# Editing a minibinder against a Natronomonas NUDIX protein

The starting design is a 70-residue helical minibinder that rests its fourth helix against a NUDIX domain-containing protein from Natronomonas.

Target sequence: MSVELRRHVSGLVSDFAAEYGEIDLIGRRIDCSAETHERLSETFETFGVVGGAGIRVTEGEKVLLVSYEAADGWIDPGDSRRPGESYTECARRGVREATGIEAAITDIAQIHLLLIDDPTGRDPIPNPYVSFRGTYESGTVRPGPDVASVRWTDEPPEELLYEELAEHPLLA

Starting design: MESARAEIRAFIDGDDDLLREIREAALQGKTFAESAEIVRRRGYPDPFRVSAEIILFFIDPEFYDRPAEQ

Predicted starting complex, target first:
């Protein structure tokens, strides 16, 4: 399973580079609960699905950010992939469900090559997260389920959940 | 599974100078695209995939030393 997932992730990077040209990638190792690791493994074994996506949505000089109830900080809206869903479909749905906003994807900002650690000693699982760039297309802000706040801002909040990930290009 | 793991390991281990150069590029703050260009210039096919495998190796070097997985 780990070898298959790693090949899936590296193949994904190759495919996106062919489509979008120059791409940016950050590799990170992240601790998780044993329950989360088991869930990710089972989802891949059952449905062949891994990863997630979101969009850095802009309108003029403003950026769309969300604060999820289950997390601290502000992040681009997004979600985990569902069976049968492409990364772009996932990103647009995740933005719509979290914010009420429809965005048009223009480019890839980054691929976050997340390696999810298991505290009980199982093999780490890669869980790629694709951060797209996009522009406002339609809709009015309406926070979705599990979303504490949504805002358009030209002044990013003091703590931005993924910002330090985006500033270090190869290794975290 | 065993043959696939051995294939990836042989690919990564076959060019110690490449791994050193990519690690040095990362320490200098080079982008992933710049690292992939290093891989391309050394003649590897599919340089973005190779670069991604090298990143995976750097963040999980134990993968290639672990016994066959479940």

Binder F48, R49, A52, E53 and L56 follow the target's first helix, from A17 back to R6. Binder F32 touches target V13, I23 and L25, while I59 reaches the strands at G27 and L115. Beyond the helix, binder D60 forms salt bridges with target R6 and R29. Binder A26, I55 and F58 meet the target's tail around L170 and L171.

All structures and outcomes here come from computation, and no affinity has been measured. Each design is made from, and compared with, the best one so far, called the incumbent.

## A52F

With A52F, the design is predicted to bind worse. Binder A52, in helix 4, sits against target S10 and V13, and with phenylalanine there the complex cannot be modelled reliably. The ring probably needs more room than these closely spaced helices allow. The starting design remains the incumbent.

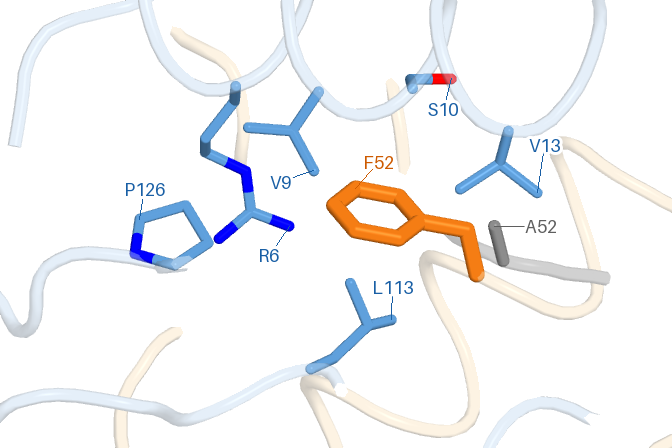
A52F near target S10 and V13, with the old side chain gray, the new one orange and target residues blue. The close-ups each come from a single predicted structure, whose polar contacts are dashed; the text counts only contacts that most of the models share.

## E7Q and I59L

Together, E7Q and I59L are predicted to improve binding. In binder helix 1, glutamine gives up the salt bridge from E7 to target R7 and only grazes target R6. At the end of helix 4, L59 keeps isoleucine's contacts with target G27 and L115 and its backbone hydrogen bond to R29, and adds contact with R28.

Leucine branches farther from the backbone and may fit the strand surface better, although the edits cannot be credited separately. Both enter the incumbent.

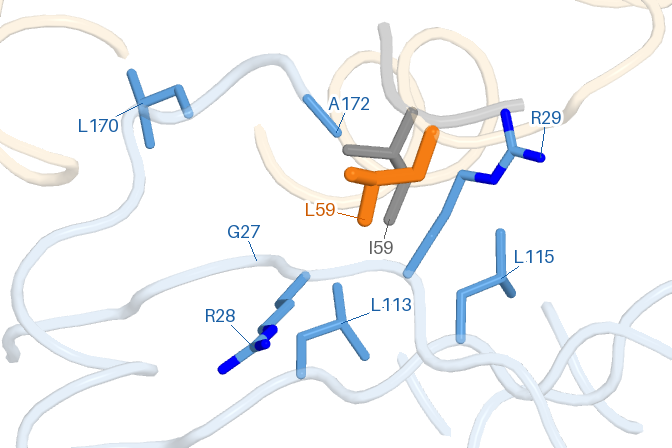
I59L beside target G27, R28, R29 and L115.

## A52L

A52L is predicted to bind far worse and is dropped. Alanine's contacts with target S10 and V13 give way to an uncertain placement of the whole binder. Since an aromatic and an aliphatic replacement both fare poorly, the likely problem is bulk.

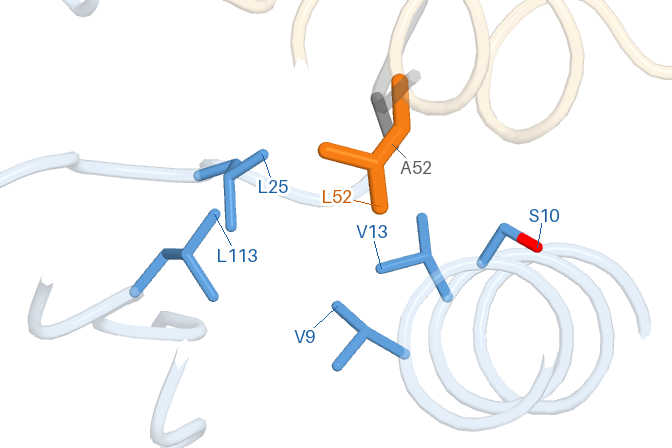
A52L next to target S10 and V13.

## D46E and F57G

Predicted binding worsens with D46E and F57G, so neither stays. Binder D46, in the loop before helix 4, hydrogen-bonds to target S14, whereas F57 makes no lasting target contact. The new design has no dependable binding geometry. The longer glutamate could misplace the hydrogen bond, or flexible glycine could loosen helix 4.

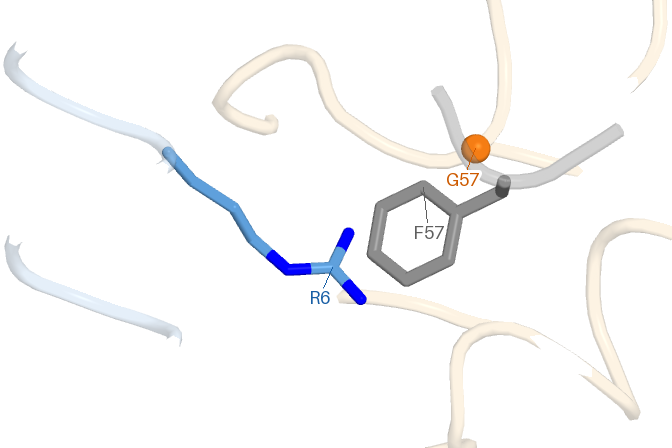
F57G with target R6 nearby.

## Q7W and R49N

This pair is predicted to bind far worse. Binder Q7 only brushes target R6, while R49 in helix 4 lies along target S10 and S14. After the edits, the binder's position is unresolved. Asparagine may be too short to replace arginine's packing, and tryptophan may crowd the interface edge. The incumbent stands.

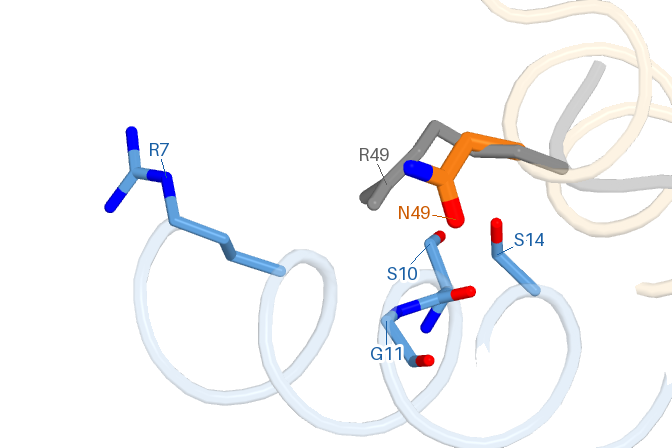
R49N near target R7, S10 and S14.

## A33Q and F57Y

The design with A33Q and F57Y is predicted to bind far better and becomes the incumbent. In binder helix 3, Q33 keeps alanine's contact with target E22 and adds a hydrogen bond to the backbone of I23. Y57, like F57, has no persistent target partner. Elsewhere, binder R49 leaves target S14 and hydrogen-bonds to the backbone of target R7.

Glutamine has the length and the amide needed to reach an exposed loop backbone. That is a plausible source of the gain, but an indirect effect of Y57 cannot be excluded.

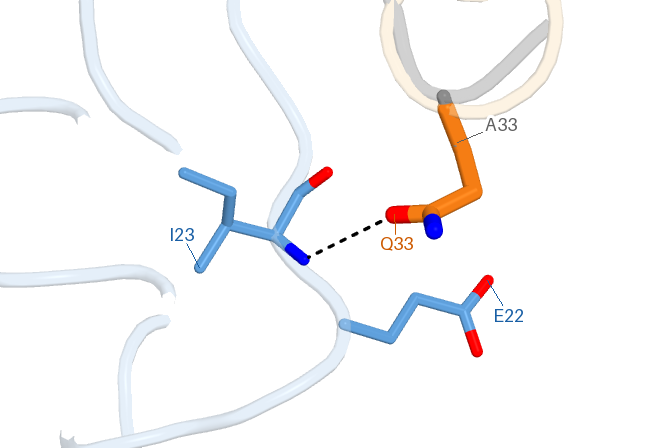
A33Q beside target E22 and I23.

## F32Y and F63Y

Adding a hydroxyl to each ring, with F32Y and F63Y, makes predicted binding far worse. Binder Y32 still touches target V13, I23 and L25. In the loop after helix 4, Y63 retains contacts with target S2, V3, R6 and D123 and gains a hydrogen bond to the V3 backbone.

These contacts do not explain the loss. One possibility is the cost of putting a polar hydroxyl into the nonpolar patch around binder position 32. Both phenylalanines stay.

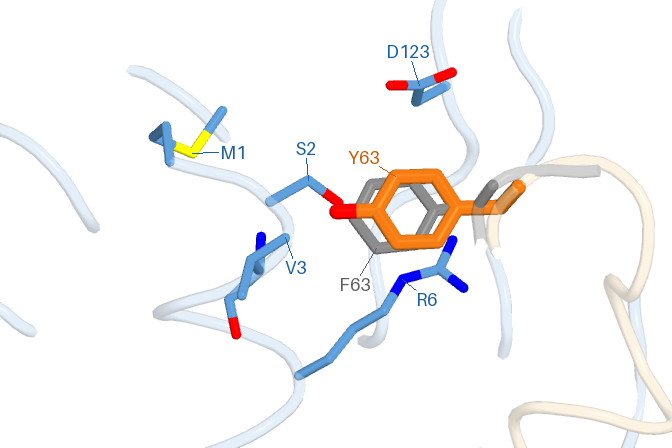
F63Y among target S2, V3, R6 and D123.

## F48M and F63L

F48M with F63L is predicted to bind worse, and the incumbent is unchanged. Binder M48 keeps phenylalanine's contacts with target A17 and I23 and also reaches V13 and L25. L63, however, loses the ring's hold on target S2, V3, R6 and D123, and binder D60 loses its salt bridge to R6. The losses along this loop may outweigh methionine's extra reach.

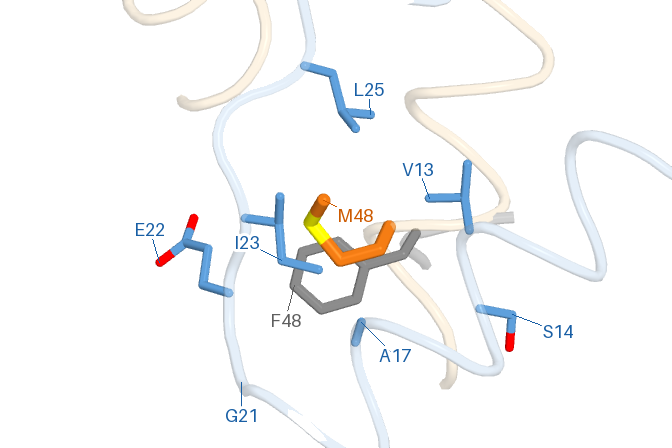
F48M among target V13, A17, I23 and L25.

## L59F

On its own, L59F is predicted to bind far worse and is set aside. Binder L59 fits against target G27, R28 and L115 while its backbone bonds to R29. With phenylalanine, no convincing complex emerges. This site accepts isoleucine and leucine, so a larger, rigid ring probably prevents the close approach that the backbone bond requires.

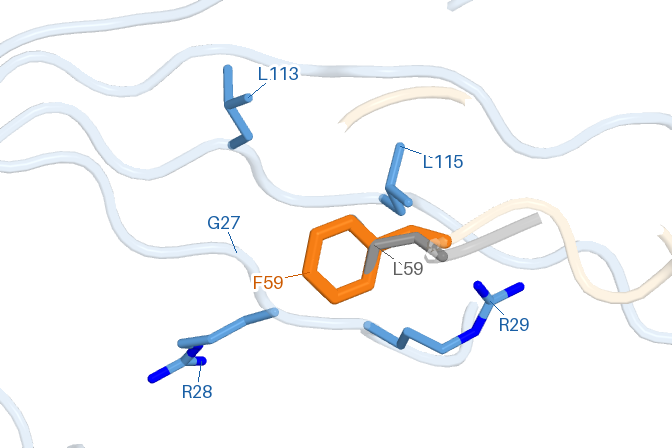
L59F near target G27, R28, R29 and L115.

## R49I and D60F

Binding is predicted to be far worse with R49I and D60F. Binder R49 hydrogen-bonds to the backbone of target R7, and D60 forms salt bridges with target R6 and R29. Neither nonpolar side chain can supply those interactions, which may be why the binder no longer has a well-defined position. Both edits are discarded.

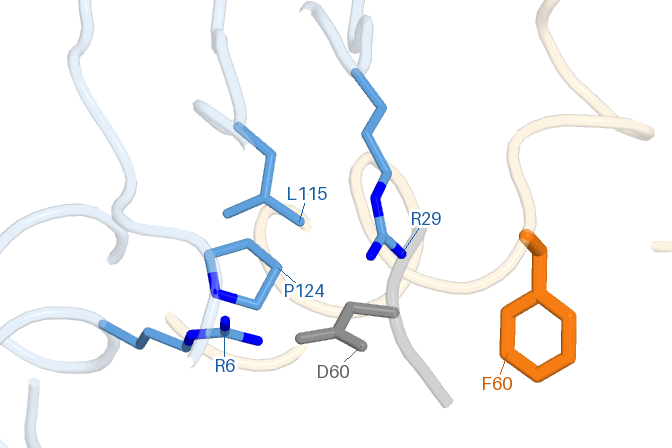
D60F, overlaid on the earlier design's pose, with target R6, R29, L115 and P124.

## F48T and F63L

The combination of F48T and F63L is predicted to bind far worse and is not kept. Binder T48 touches target V13, S14 and A17 but loses I23, and L63 again lacks a stable contact. The binder moves, and its F32 also loses target I23.

The earlier design with M48 shares F63L and suffers less. That comparison suggests position 48 needs a sizeable hydrophobic side chain that can reach target I23.

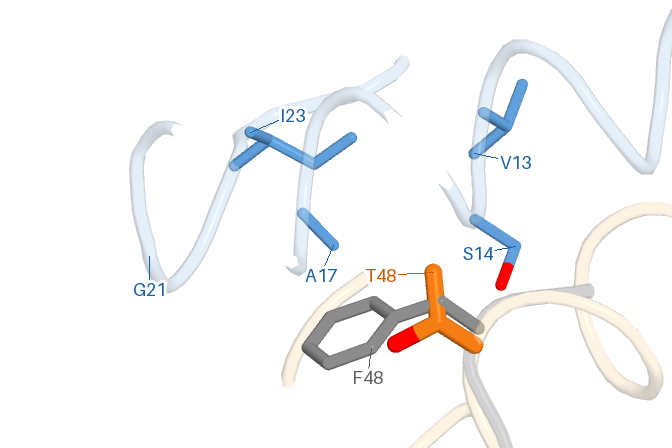
F48T near target V13, S14, A17 and I23.

## A4P

A4P is predicted to bind about as well as the incumbent, which keeps its place. Binder A4 has no regular target contact, while P4 touches target V3, and some polar contacts appear elsewhere without a net benefit. Proline is often tolerated in a helix's first turn, which may explain why it costs so little here.

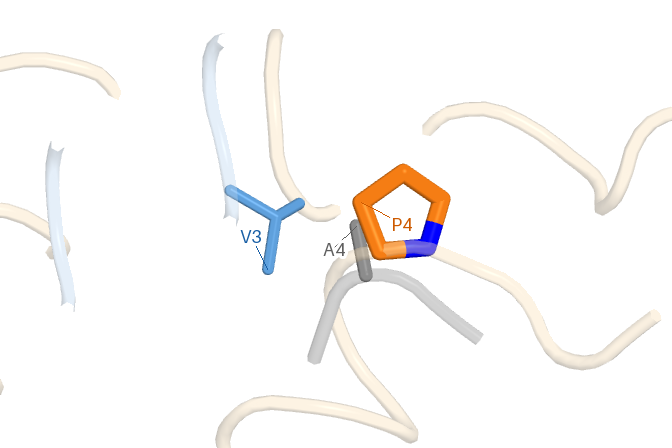
A4P beside target V3.

## F32S and D46A

These edits give a design predicted to bind far worse, and neither is retained. Binder F32 covers target V13, I23 and L25, and D46 hydrogen-bonds to target S14. The edited binder cannot be placed with any certainty. Serine likely leaves the hydrophobic patch uncovered, while alanine has no side-chain group to accept the hydrogen bond.

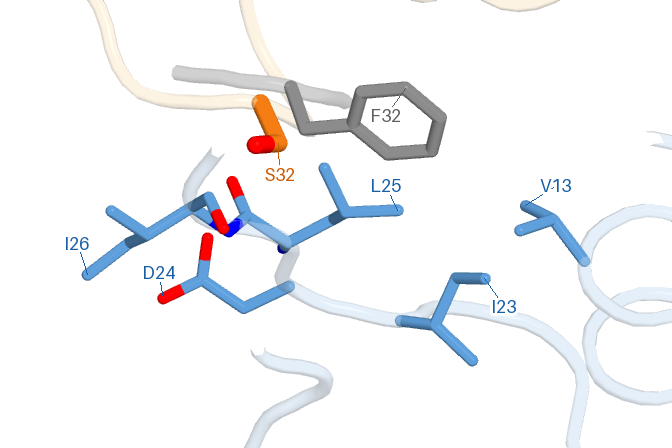
F32S, overlaid on the earlier design's pose, with target V13, I23 and L25.

## D60L and F63V

With D60L and F63V in the loop after helix 4, predicted binding is far worse, and the modelled complex becomes unreliable. Leucine cannot reproduce the salt bridges from binder D60 to target R6 and R29. Valine offers much less surface than F63 presents to the target's N-terminus and D123. Either change could be responsible, and the incumbent keeps both original residues.

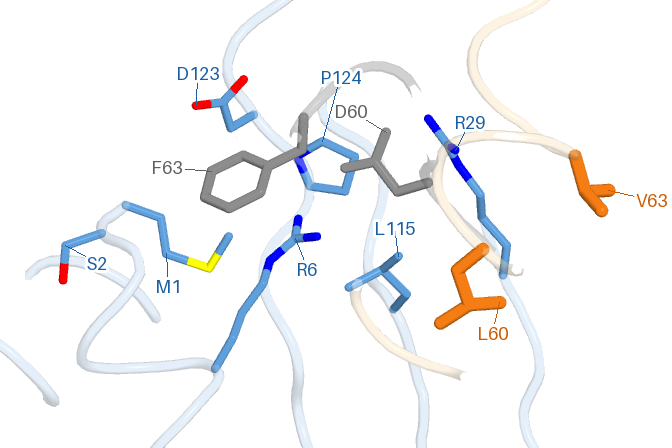
D60L and F63V, overlaid on the earlier design's pose, with target S2, R6, R29 and D123.

## D46L and R49S

D46L paired with R49S is predicted to bind far worse and goes no further. The hydrogen bonds from binder D46 to target S14 and from R49 to the target R7 backbone disappear, and neither replacement finds a lasting partner. The binder settles differently, with its F32 leaving target V13 and I23. The original pair probably helps hold it in register along the target helix.

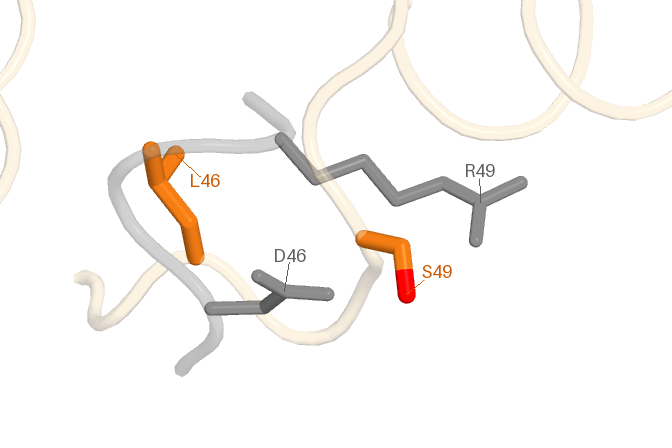
D46L and R49S, with the old binder overlaid on the new pose and no target residue near enough to draw.

## Y64D

Y64D is predicted to bind better and joins the incumbent. Binder Y64, in the loop after helix 4, hydrogen-bonds to target R6, whereas D64 makes no consistent target contact. Binder E53 now rests against R6 and gains a hydrogen bond to it involving the backbone, and Q7 bonds to the backbone of target M1. Meanwhile, binder D60 loses its salt bridges to target R6 and R29.

The benefit therefore appears indirect. Removing tyrosine may free target R6 to settle against helix 4, and the added negative charge may suit this arginine-rich region.

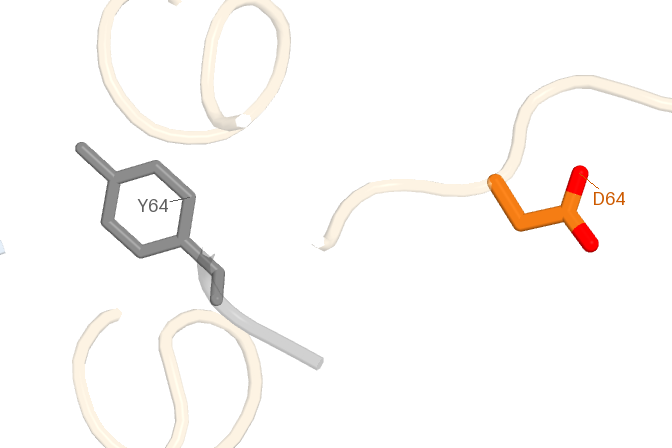
Y64D, with the old binder overlaid on the new pose and no target residue near enough to draw.

## F48L and E53P

Predicted binding is far worse for F48L with E53P, so the incumbent holds. Binder F48 contacts target A17 and I23, while E53 forms a salt bridge with target R6 and a hydrogen bond with S10. The new design yields no trustworthy arrangement. Proline removes the carboxylate and probably distorts the middle of helix 4, so leucine's own effect is unknown.

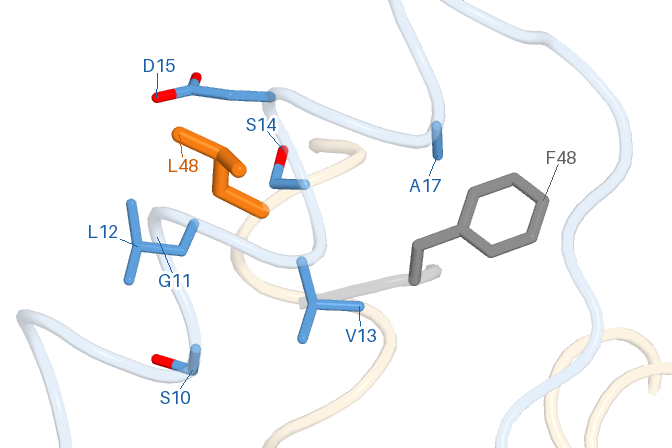
F48L, overlaid on the earlier design's pose, near target V13, S14 and A17.

## A26I and K30F

The design carrying A26I and K30F is predicted to bind far worse and is passed over. Binder A26, in helix 2, touches target L170, and K30 in the following loop makes a backbone-to-backbone hydrogen bond with it. Both contacts vanish. Although the new side chains are hydrophobic, their shapes may keep the target's tail from nestling against the binder.

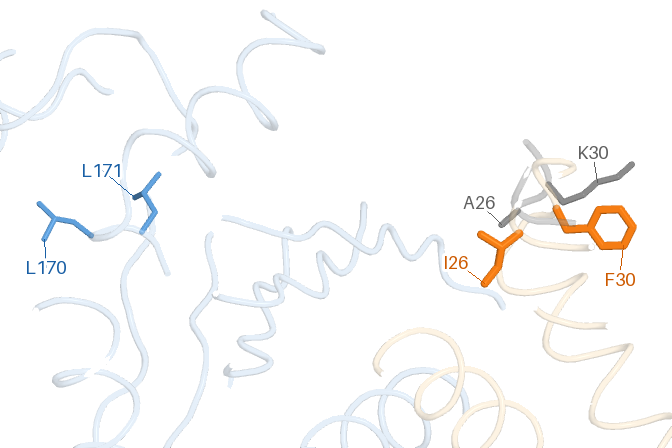
A26I and K30F with target L170 and L171.

## The final design

The best design overall carries E7Q, A33Q, F57Y, I59L and Y64D. It is predicted to bind far better than the starting design, and its interface is modelled with confidence.

Final sequence: MESARAQIRAFIDGDDDLLREIREAALQGKTFQESAEIVRRRGYPDPFRVSAEIILYFLDPEFDDRPAEQ

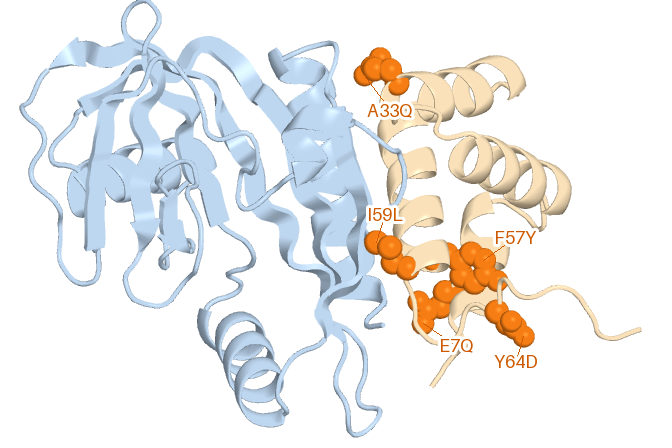
The final complex, with the target pale blue, the binder pale orange and side chains that differ from the start as orange spheres.

## What this target wants from a binder

The predictions favor a closely fitted helix along the target's first helix and neighbouring strands. The clearest evidence comes from single edits. Binder position 52 does best with small alanine against target S10 and V13, and position 59 prefers leucine to phenylalanine beside target G27 and L115. At position 64, aspartate is favored over tyrosine.

The paired edits offer more tentative guidance. They favor phenylalanine at binder positions 32 and 48, over the patch formed by target V13, A17, I23 and L25, and at position 63 near the target's N-terminus. Around that core, they favor polar side chains of suitable reach: binder Q33 for the target I23 backbone, D46 for S14, R49 for the R7 backbone, and E53 for R6 and S10. Binder D60 is also worth keeping, although its salt bridges appear dispensable. Binder A26 and K30 accommodate target L170, while L56, I55 and F58 supply hydrophobic contacts that were never varied.

The predictions argue against bulk at binder positions 52 and 59, small or polar replacements at 32 and 48, hydrophobic replacements for the polar contacts, and glycine or proline within helix 4.